User: What surface of ribonuclease Z does this nanobody cover? The target sequence may be just one domain of the protein.

Target: MNKILLQFLGSGDAFGSGNRLQSCIYVKTDSHKFLIDCGATSMVGLSQHQVQANEIENILISNLHGDHFGGVPYFIIDAQLNQKRKSPLMIAGPEGITESFHKLMEATFPGSSKIKTSFTLEIKEMEIGARYRFGDVDVLPWPVIHAPGDPHHALRIECGGKVIAYTGDTEWTENLIPFAALSDLLIIESYFYQKTVRYHLDFKTIEANAAHLQTKKLVLNHMSADMLRNLDGIAFEYSEDGRIFEL

Starting nanobody: QVQLQESGGGLVQPGGSLRLSCAASGDNLKNYVVGWYRQAPGHQRELVAVKYSDDSTTYTESVKGRFTISRDNARKMVYLQMNSLKPEDTAVYYCNAIKFLPPRSKPPFYTYWGQGTQVTVSS

In silico complex, binder last:
């Protein structure tokens, strides 16, 4: 079993904090290449790190906010017009992704809803608690606590004999413990350093609960300017644009 | 309103076996994520085994091959069969169940814990 490569192509929040690109994580196994989230800056991230967009087989979306989903229209238009893509693409995400995808495509590129793509494009809505398989990538969407009315989920991903747990946006809940348990990598939102707000995690809450999470490696992600100013001296690993983790 | 009650703990010699039971009331656990946790004195509570809603299972490494989580939905029971017990398995064992709710629910899930049952492995 060869190692899995995970690379942050965008590690920041929605606001450009720290000059970081929006959420986009590239995962490469022996047989599959996929993204976790595809924020509005993701085509830049792919280009900067020489990741071939046409080789991405799946895009897994944690929520439908623009900093996790807003890059999808640019990915699709690039595939159709620039790359002349032929290979299939699957985009999977929470309830409502199909409708949101069509609305976002039309708002971003008027008339794009009428385009027949040169490749098979499938949009899949994933039900929380059901297991989905995309090639050798197994995905279990998990409920977390984020803004009510915004479709969202955490993602527990099995591929290449490894478990990647990606929380997406959430506040603390005890249910993160079984979600993260026995994962090889937990990527967890650490939005603020020490400020408890609804629907987002802060570093101090993570620090207080880290021993319960039973993960082989914990990586802080999706950090605001406040969190970024407080990185000196912390004993936790964190994401950076371009940073690579091998599993 | 689910209530969980563990039973089956006790004193056992190394190499022995115990079967923990967790009785649910108020609902059946068919579509729940169920699990067993343990807490030894001076240690944090740790996950032992999880059975997900699709009946797949995950075990902490130290118990793989020795412990088996199962459920009986007709009897509203969750079990932990513990074989080849070691002194390191000594802990209070807790049953856990998580009910996922439909999308956009407030809250998006409910979490239930039992009160715990003591397992002691010593010669």
């Amino acid at each position: 079993m060869n190692k899995i490569l995970l690379q942050f192509l965008g590690s920041g929040d929605a606001f450009g904090s720290g000059n970081r690109l929006q959420s986009c994580i590239y995962v490469k196994t022996d047989s599959h290449k996929f993204l976790i989230d595809c924020g509005a800056t993701s085509m830049v991230g792919l280009s900067q790190h020489q990741v071939q967009a046409n080789e991405i087989e799946n895009i897994l979306i944690s929520n439908l906010h623009g900093d996790h989903f807003g890059g999808v229209p640019y990915f699709i238009i690039d595939a159709q017009l620039n790359q002349k893509r032929k290979s299939p693409l699957m985009i999977a995400g929470p309830e409502g992704i199909t409708e949101s995808f069509h609305k976002l495509m039309e708002a971003t590129f008027p008339g794009s809803s009428k385009i027949k793509t040169s490749f098979t494009l499938e949009i899949k809505e994933m039900e929380i608690g059901a297991r989905y398989r995309f090639g050798d990538v197994d995905v279990l969407p998990w409920p977390v606590i984020h803004a009510p009315g915004d479709p969202h989920h955490a993602l527990r991903i099995e591929c290449g004999g490894k478990v990647i747990a990606y929380t997406g946006d959430t506040e603390w809940t005890e249910n993160l413990i079984p979600f993260a348990a026995l994962s090889d990598l937990l990527i967890i939102e650490s939005y603020f350093y020490q400020k408890t707000v609804r629907y987002h995690l802060d570093f101090k809450t993570i620090e207080a609960n880290a021993a319960h999470l039973q993960t082989k490696k914990l990586v802080l992600n999706h950090m605001s300017a406040d969190m970024l100013r407080n990185l000196d001296g912390i004993a936790f690993e964190y994401s950076e644009d371009g940073r690579i983790f091998e599993l | 309103q689910v209530q969980l009650q563990e039973s089956g703990g006790g004193l056992v010699q190394p190499g022995g076996s115990l079967r923990l039971s967790c009785a649910a009331s108020g609902d059946n656990l068919k579509n729940y994520v169920v699990g067993w946790y343990r807490q030894a004195p001076g240690h944090q509570r740790e996950l032992v085994a999880v059975k997900y809603s699709d009946d797949s299972t995950t075990y902490t490494e130290s118990v793989k091959g020795r412990f088996t989580i199962s459920r009986d939905n007709a009897r509203k029971m969750v079990y932990l069969q513990m074989n080849s017990l070691k002194p390191e398995d000594t802990a209070v064992y807790y049953c856990n169940a998580i009910k996922f709710l439909p999308p956009r629910s407030k809250p998006p899930f409910y979490t239930y814990w039992g009160q715990g049952t003591q397992v002691t492995v010593s010669s």

Model: It covers a largely nonpolar patch around the target's strand residues Leu140 and Trp142. Loops carrying Ile128, Gly129, Arg131, Pro143 and Ile145 border the patch, as does a helix with Asn175 and Ile177. The nanobody meets this surface with its CDR loops and part of its framework. Numbering runs sequentially along each chain and follows no antibody scheme. All structures and binding outcomes here are predictions, with no measured affinities behind them.

User: What happens with Asp54Arg in the binder's CDR2 together with Phe109Gln in CDR3?

Model: The pair brings a large predicted loss, and the starting design stays. Originally, Asp54 forms a salt bridge with the target's Arg131, while Phe109 rests against its Pro143, Val144, Ile145, Thr173 and Asn175. The candidate cannot be placed reliably on the target. Facing one arginine with another could hurt, as could swapping a ring for a polar amide, but this pair cannot separate the two.

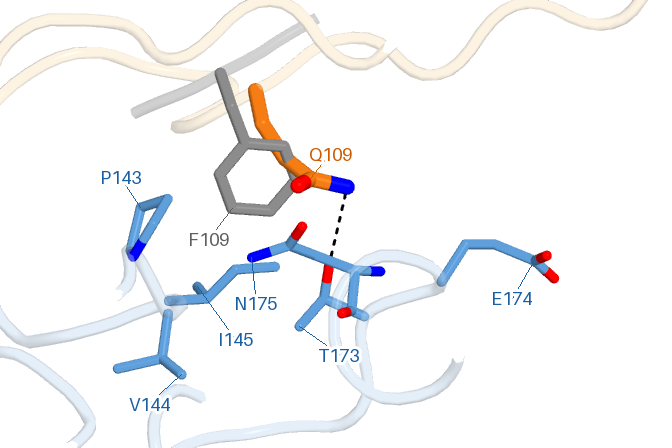
Phe109Gln near the target's Pro143, Ile145, Thr173 and Asn175, with the old side chain gray, the new one orange and target residues blue. Dashes in these pictures mark polar contacts in a single prediction; the text goes by what most predictions agree on, which may be fewer bonds.

User: How about Ser53Asp in CDR2?

Model: It is computed to be unfavorable, so it is dropped. Ser53 hydrogen-bonds to the backbone of the target's Gly129, whereas aspartate only grazes that residue. The likely cost is a lost hydrogen bond, with no positive partner engaged by the new charge.

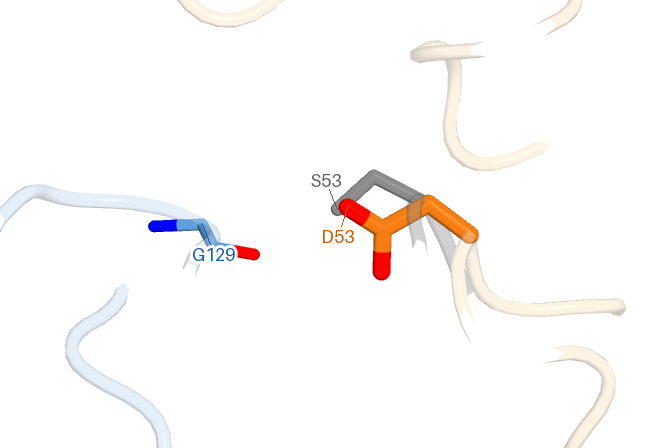
Ser53Asp beside the target's Gly129.

User: And Thr58Val in CDR2 with Pro103Ser in CDR3?

Model: This candidate is expected to be a stronger binder and becomes the best design so far. Thr58 lies against the target's Leu182, and valine reaches Ala181 as well. Replacing a hydroxyl with a methyl plausibly suits these nonpolar neighbors. Position 103 shifts from the target's Glu95 to its Ile128, and the binder's Thr60 gains a hydrogen bond to Gln214. Both mutations carry forward, though neither can be credited alone.

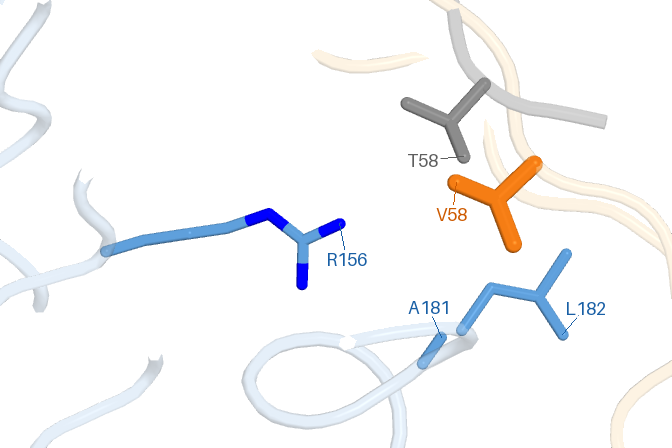
Thr58Val with the target's Arg156, Ala181 and Leu182.

User: What does Ser53Asp do on this new background?

Model: It is inferior by the score and is not kept. The serine's hydrogen bond to the target's Gly129 backbone disappears, and the aspartate only brushes Gly129 and Arg131, whose salt bridge in the parent design is with Asp54. A new hydrogen bond from the binder's Thr111 to the target's Asn175 apparently does not compensate.

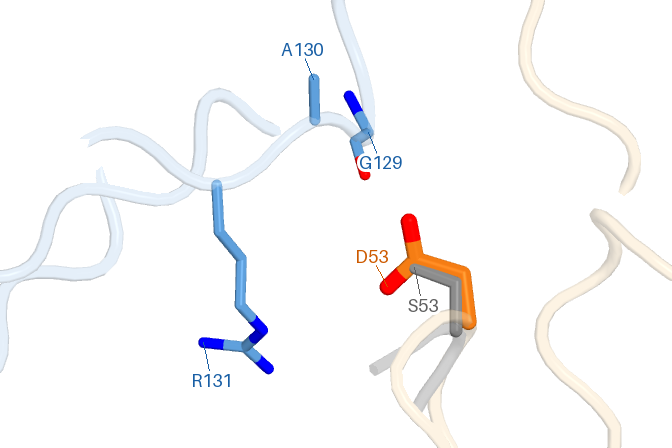
Ser53Asp near the target's Gly129, Ala130 and Arg131.

User: What about Asp54Glu, one residue along?

Model: That is a predicted gain, making this the best design so far. Asp54 leans on the target's Arg131 and forms a salt bridge with it, yet the longer glutamate has no lasting contact with the target. Ser53 also loses its bond to Gly129. Meanwhile, the binder's Tyr52 and Ile98 gain packing against the target's Arg156 and Pro178, respectively. The benefit may come from the binder settling differently, since the glutamate's own contacts do not explain it.

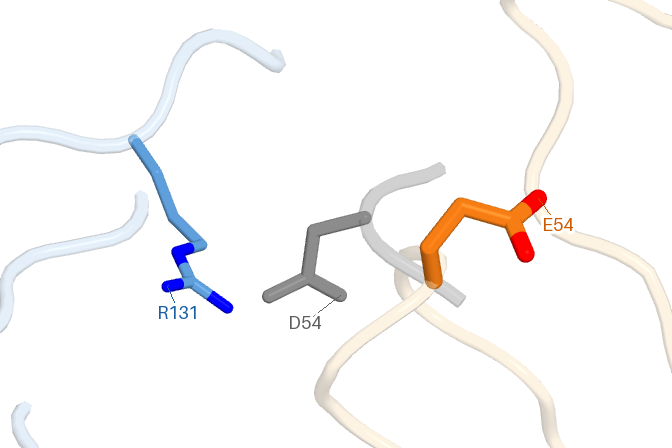
Asp54Glu and the target's Arg131.

User: With Glu54 in place, how does Ser53Asp fare?

Model: Here it is computed to be favorable, and it joins the best design so far. On this background, Ser53 hydrogen-bonds to the target's Arg131, and aspartate turns that contact into a salt bridge. Probably Asp54 had been occupying the arginine, and the change to glutamate freed it for position 53. The same mutation can therefore hurt or help, depending on its neighbor.

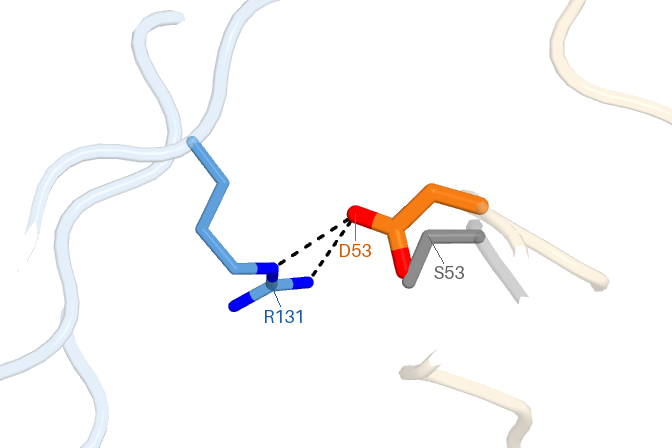
Ser53Asp and the target's Arg131.

User: What comes of Phe100Trp in CDR3?

Model: The candidate is expected to be a much weaker binder, so phenylalanine stays. Phe100 nestles among the target's Ile128, Gly129, Trp142 and Pro143. Tryptophan keeps those partners and adds Leu140, while the binder's Phe109 picks up the target's Val144. These contacts do not account for the loss, although the larger ring may fit the site awkwardly.

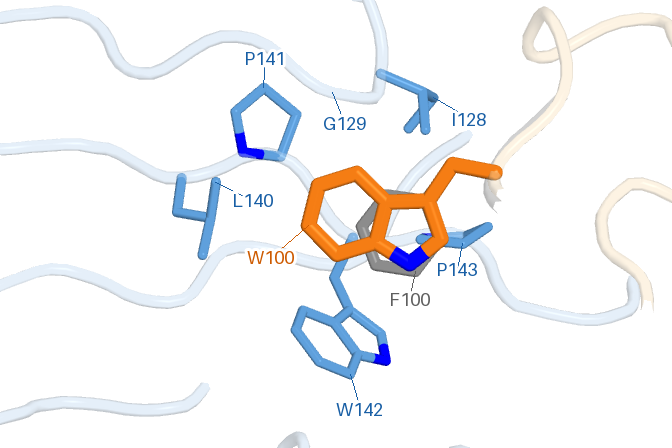
Phe100Trp among the target's Ile128, Gly129, Leu140, Trp142 and Pro143.

User: And Tyr52Ser combined with Asp53Tyr in CDR2?

Model: Together they are far inferior by the score, and both are discarded. Tyr52 lies against the target's Leu140, Trp142 and Arg156 and hydrogen-bonds to the backbone of Pro178, while Asp53 pairs with Arg131. With both replaced, no dependable binding arrangement emerges. The ring at 52 and the charge at 53 vanish together, so their shares of the loss are unknown.

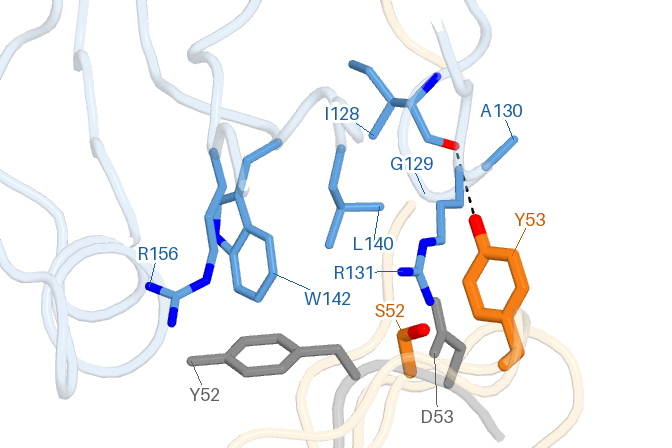
Tyr52Ser and Asp53Tyr near the target's Arg131, Leu140, Trp142 and Arg156.

User: What does Tyr52Arg do by itself?

Model: It produces a large predicted loss and is set aside. Arginine gives up the tyrosine's contacts with the target's Leu140, Trp142, Arg156 and Pro178, and instead touches Gly129 and hydrogen-bonds to its backbone. The binder's Val33 loses Trp142, and its Leu47 loses Ala181 and Gln214, despite some new packing elsewhere. A flexible positive side chain seems a poor substitute for a ring on a nonpolar patch flanked by arginines.

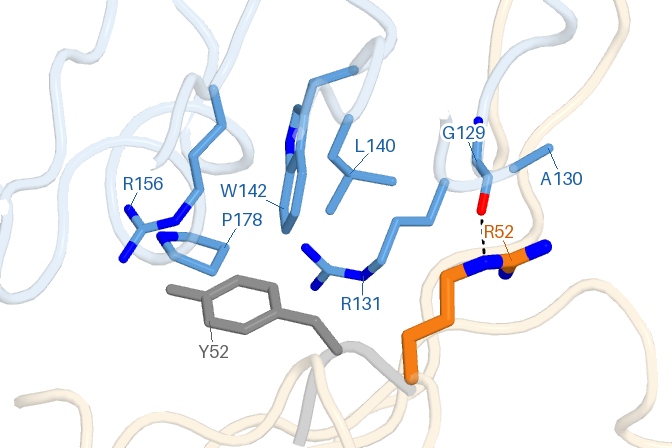
Tyr52Arg with the target's Gly129, Leu140, Trp142, Arg156 and Pro178.

User: How does Ile98Leu in CDR3 compare?

Model: It is about level by the score, and isoleucine is retained. Ile98 contacts the target's Asn175, while leucine also reaches Trp142 and Pro178. The binder's Tyr52 gains a hydrogen bond to Arg156, but its Gln44 and Thr60 lose theirs to the target's His212 and Gln214. These changes may simply cancel.

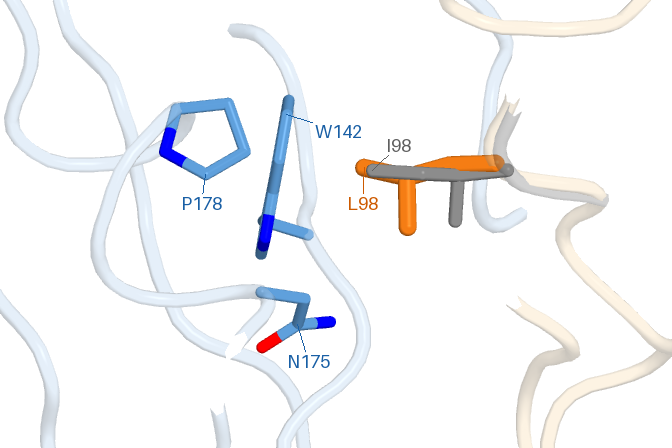
Ile98Leu with the target's Trp142, Asn175 and Pro178.

User: What about Leu101Arg, also in CDR3?

Model: No real change in binding is predicted, and it is not adopted. Both side chains merely skim the target's Ile128, though the binder's Arg104 gains contact with Pro151. Position 101 appears peripheral enough to tolerate a charge.

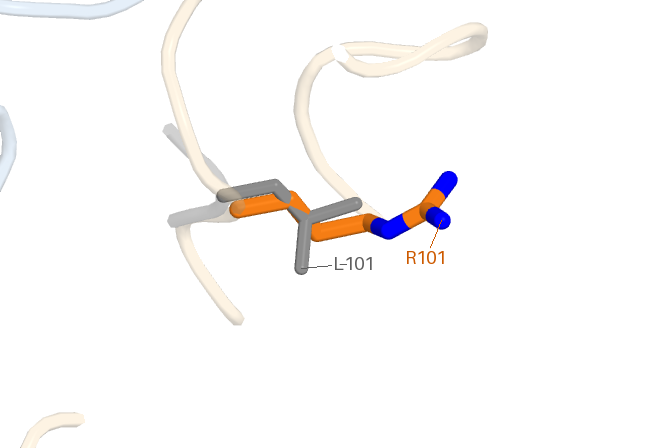
Leu101Arg, with no target residue near enough to draw.

User: And Ser56Gly in CDR2?

Model: It is computed to be roughly neutral, so serine remains. Ser56 hydrogen-bonds to the target's Arg131, while glycine hardly reaches it. That bond seems dispensable, perhaps because Asp53 is the arginine's main partner.

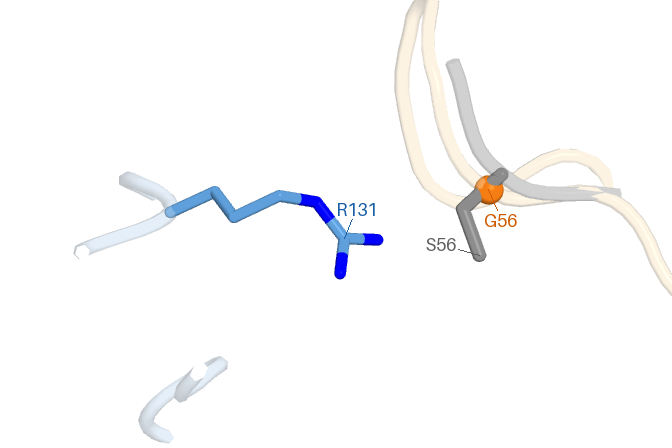
Ser56Gly beside the target's Arg131.

User: What is the effect of Tyr52Phe?

Model: A weaker binder is expected, and tyrosine stays. Phenylalanine preserves the packing against the target's Leu140, Trp142 and Arg156 and touches Pro178, but it lacks the hydroxyl for a hydrogen bond to that proline's backbone. The predicted loss is smaller than with arginine, suggesting that both the ring and its hydroxyl contribute.

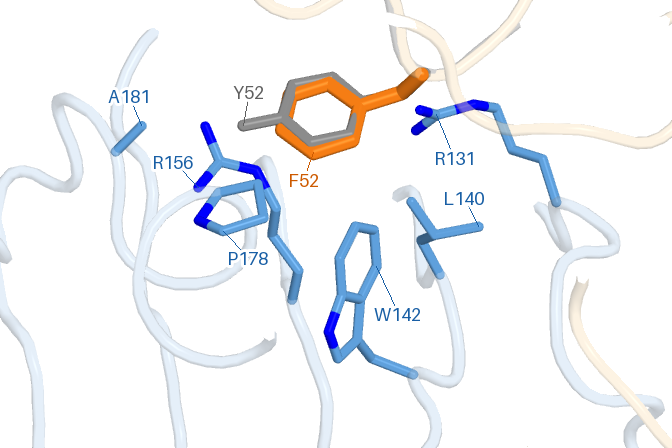
Tyr52Phe among the target's Leu140, Trp142, Arg156 and Pro178.

User: How do Tyr59Ile in CDR2 and Lys106Arg in CDR3 do together?

Model: Predicted binding is essentially unchanged, and neither is carried forward. Either residue at 59 makes only glancing contact with the target's Leu182, and arginine at 106 rests on Pro148 as lysine does. Elsewhere, the target's Ala181 trades the binder's Leu47 for Val58, and Arg104 reaches the target's Pro151. Both mutated positions keep their roles, which fits the outcome.

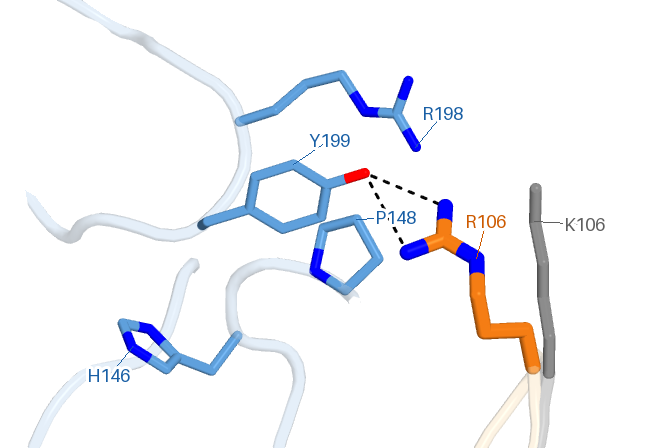
Lys106Arg near the target's His146, Pro148, Arg198 and Tyr199.

User: What happens with Phe109Lys?

Model: It is computed to be strongly unfavorable, so Phe109 is kept. The ring covers the target's Pro143, Ile145, Thr173 and Asn175, whereas lysine finds no steady partner. The binder's Lys106 also loses Pro148, and new contacts from its Tyr37, Tyr110 and Trp113 do not make up the difference. This site seems to need a broad nonpolar side chain, which is consistent with the earlier candidate containing Phe109Gln.

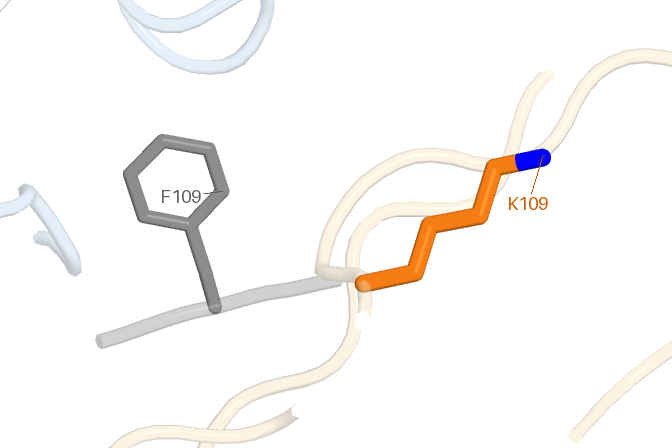
Phe109Lys, with the old binder overlaid on the new pose and no target residue near enough to draw.

User: And Tyr59Trp with Leu101Ile?

Model: The result is a predicted loss, and the best design so far stands. Before and after, position 59 scarcely meets the target's Leu182, and position 101 scarcely meets Ile128. Farther off, the binder's Gln44 and Thr60 lose their hydrogen bonds, and its Lys106 leaves Pro148 and sits near the target's like-charged Arg198. Tyr52 and Arg104 each gain a contact. The harm may be indirect, and it cannot be assigned to either mutation.

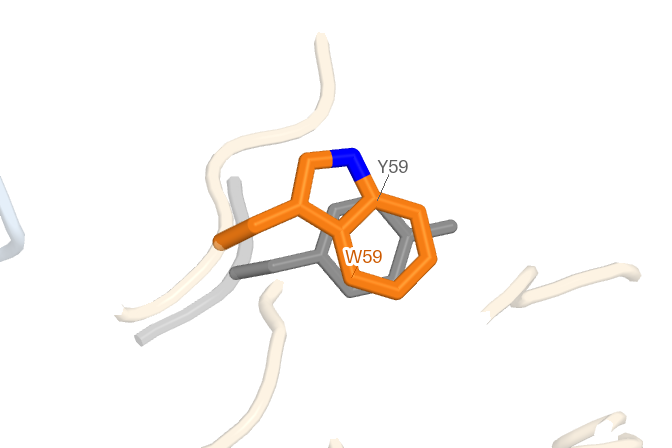
Tyr59Trp, with no target residue near enough to draw.

User: Which design is best overall?

Model: The one carrying Ser53Asp, Asp54Glu, Thr58Val and Pro103Ser. It is expected to be a much stronger binder than the starting nanobody, and its interface is modelled with confidence.

Final nanobody: QVQLQESGGGLVQPGGSLRLSCAASGDNLKNYVVGWYRQAPGHQRELVAVKYDEDSTVYTESVKGRFTISRDNARKMVYLQMNSLKPEDTAVYYCNAIKFLPSRSKPPFYTYWGQGTQVTVSS

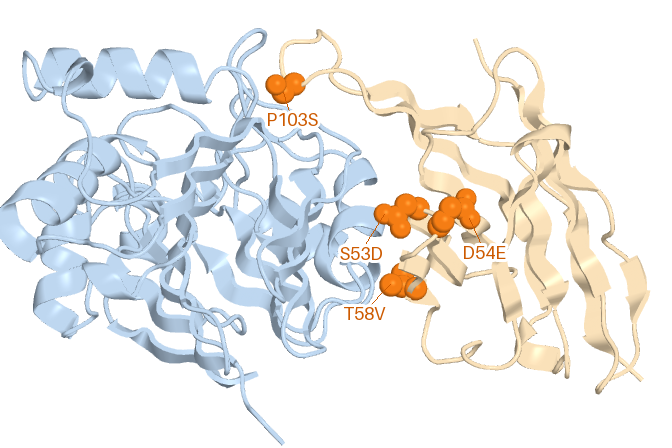
The final complex, with the target pale blue, the binder pale orange and the side chains that differ from the start as orange spheres.

User: So what does this target want from a binder?

Model: The predictions favor three aromatic anchors. The binder's Tyr52 covers the target's Leu140, Trp142 and Arg156 and hydrogen-bonds to the Pro178 backbone. Phe100 fits among Ile128, Gly129, Trp142 and Pro143, and Phe109 covers Pro143, Ile145, Thr173 and Asn175.

For the target's Arg131, they favor aspartate at binder position 53, provided position 54 is glutamate rather than aspartate. Valine at 58, against the target's Leu182, is favored in combination with serine at 103. The framework's Gln44, Leu47 and Thr60 add contacts around the target's His212, Ala181 and Gln214. Binder positions 56, 98 and 101 tolerate the single mutations tried, without predicted benefit.

The predictions argue against a positive side chain at 52 or 109, removing the hydroxyl of Tyr52, and enlarging Phe100 to tryptophan, even though the larger ring touches more of the target.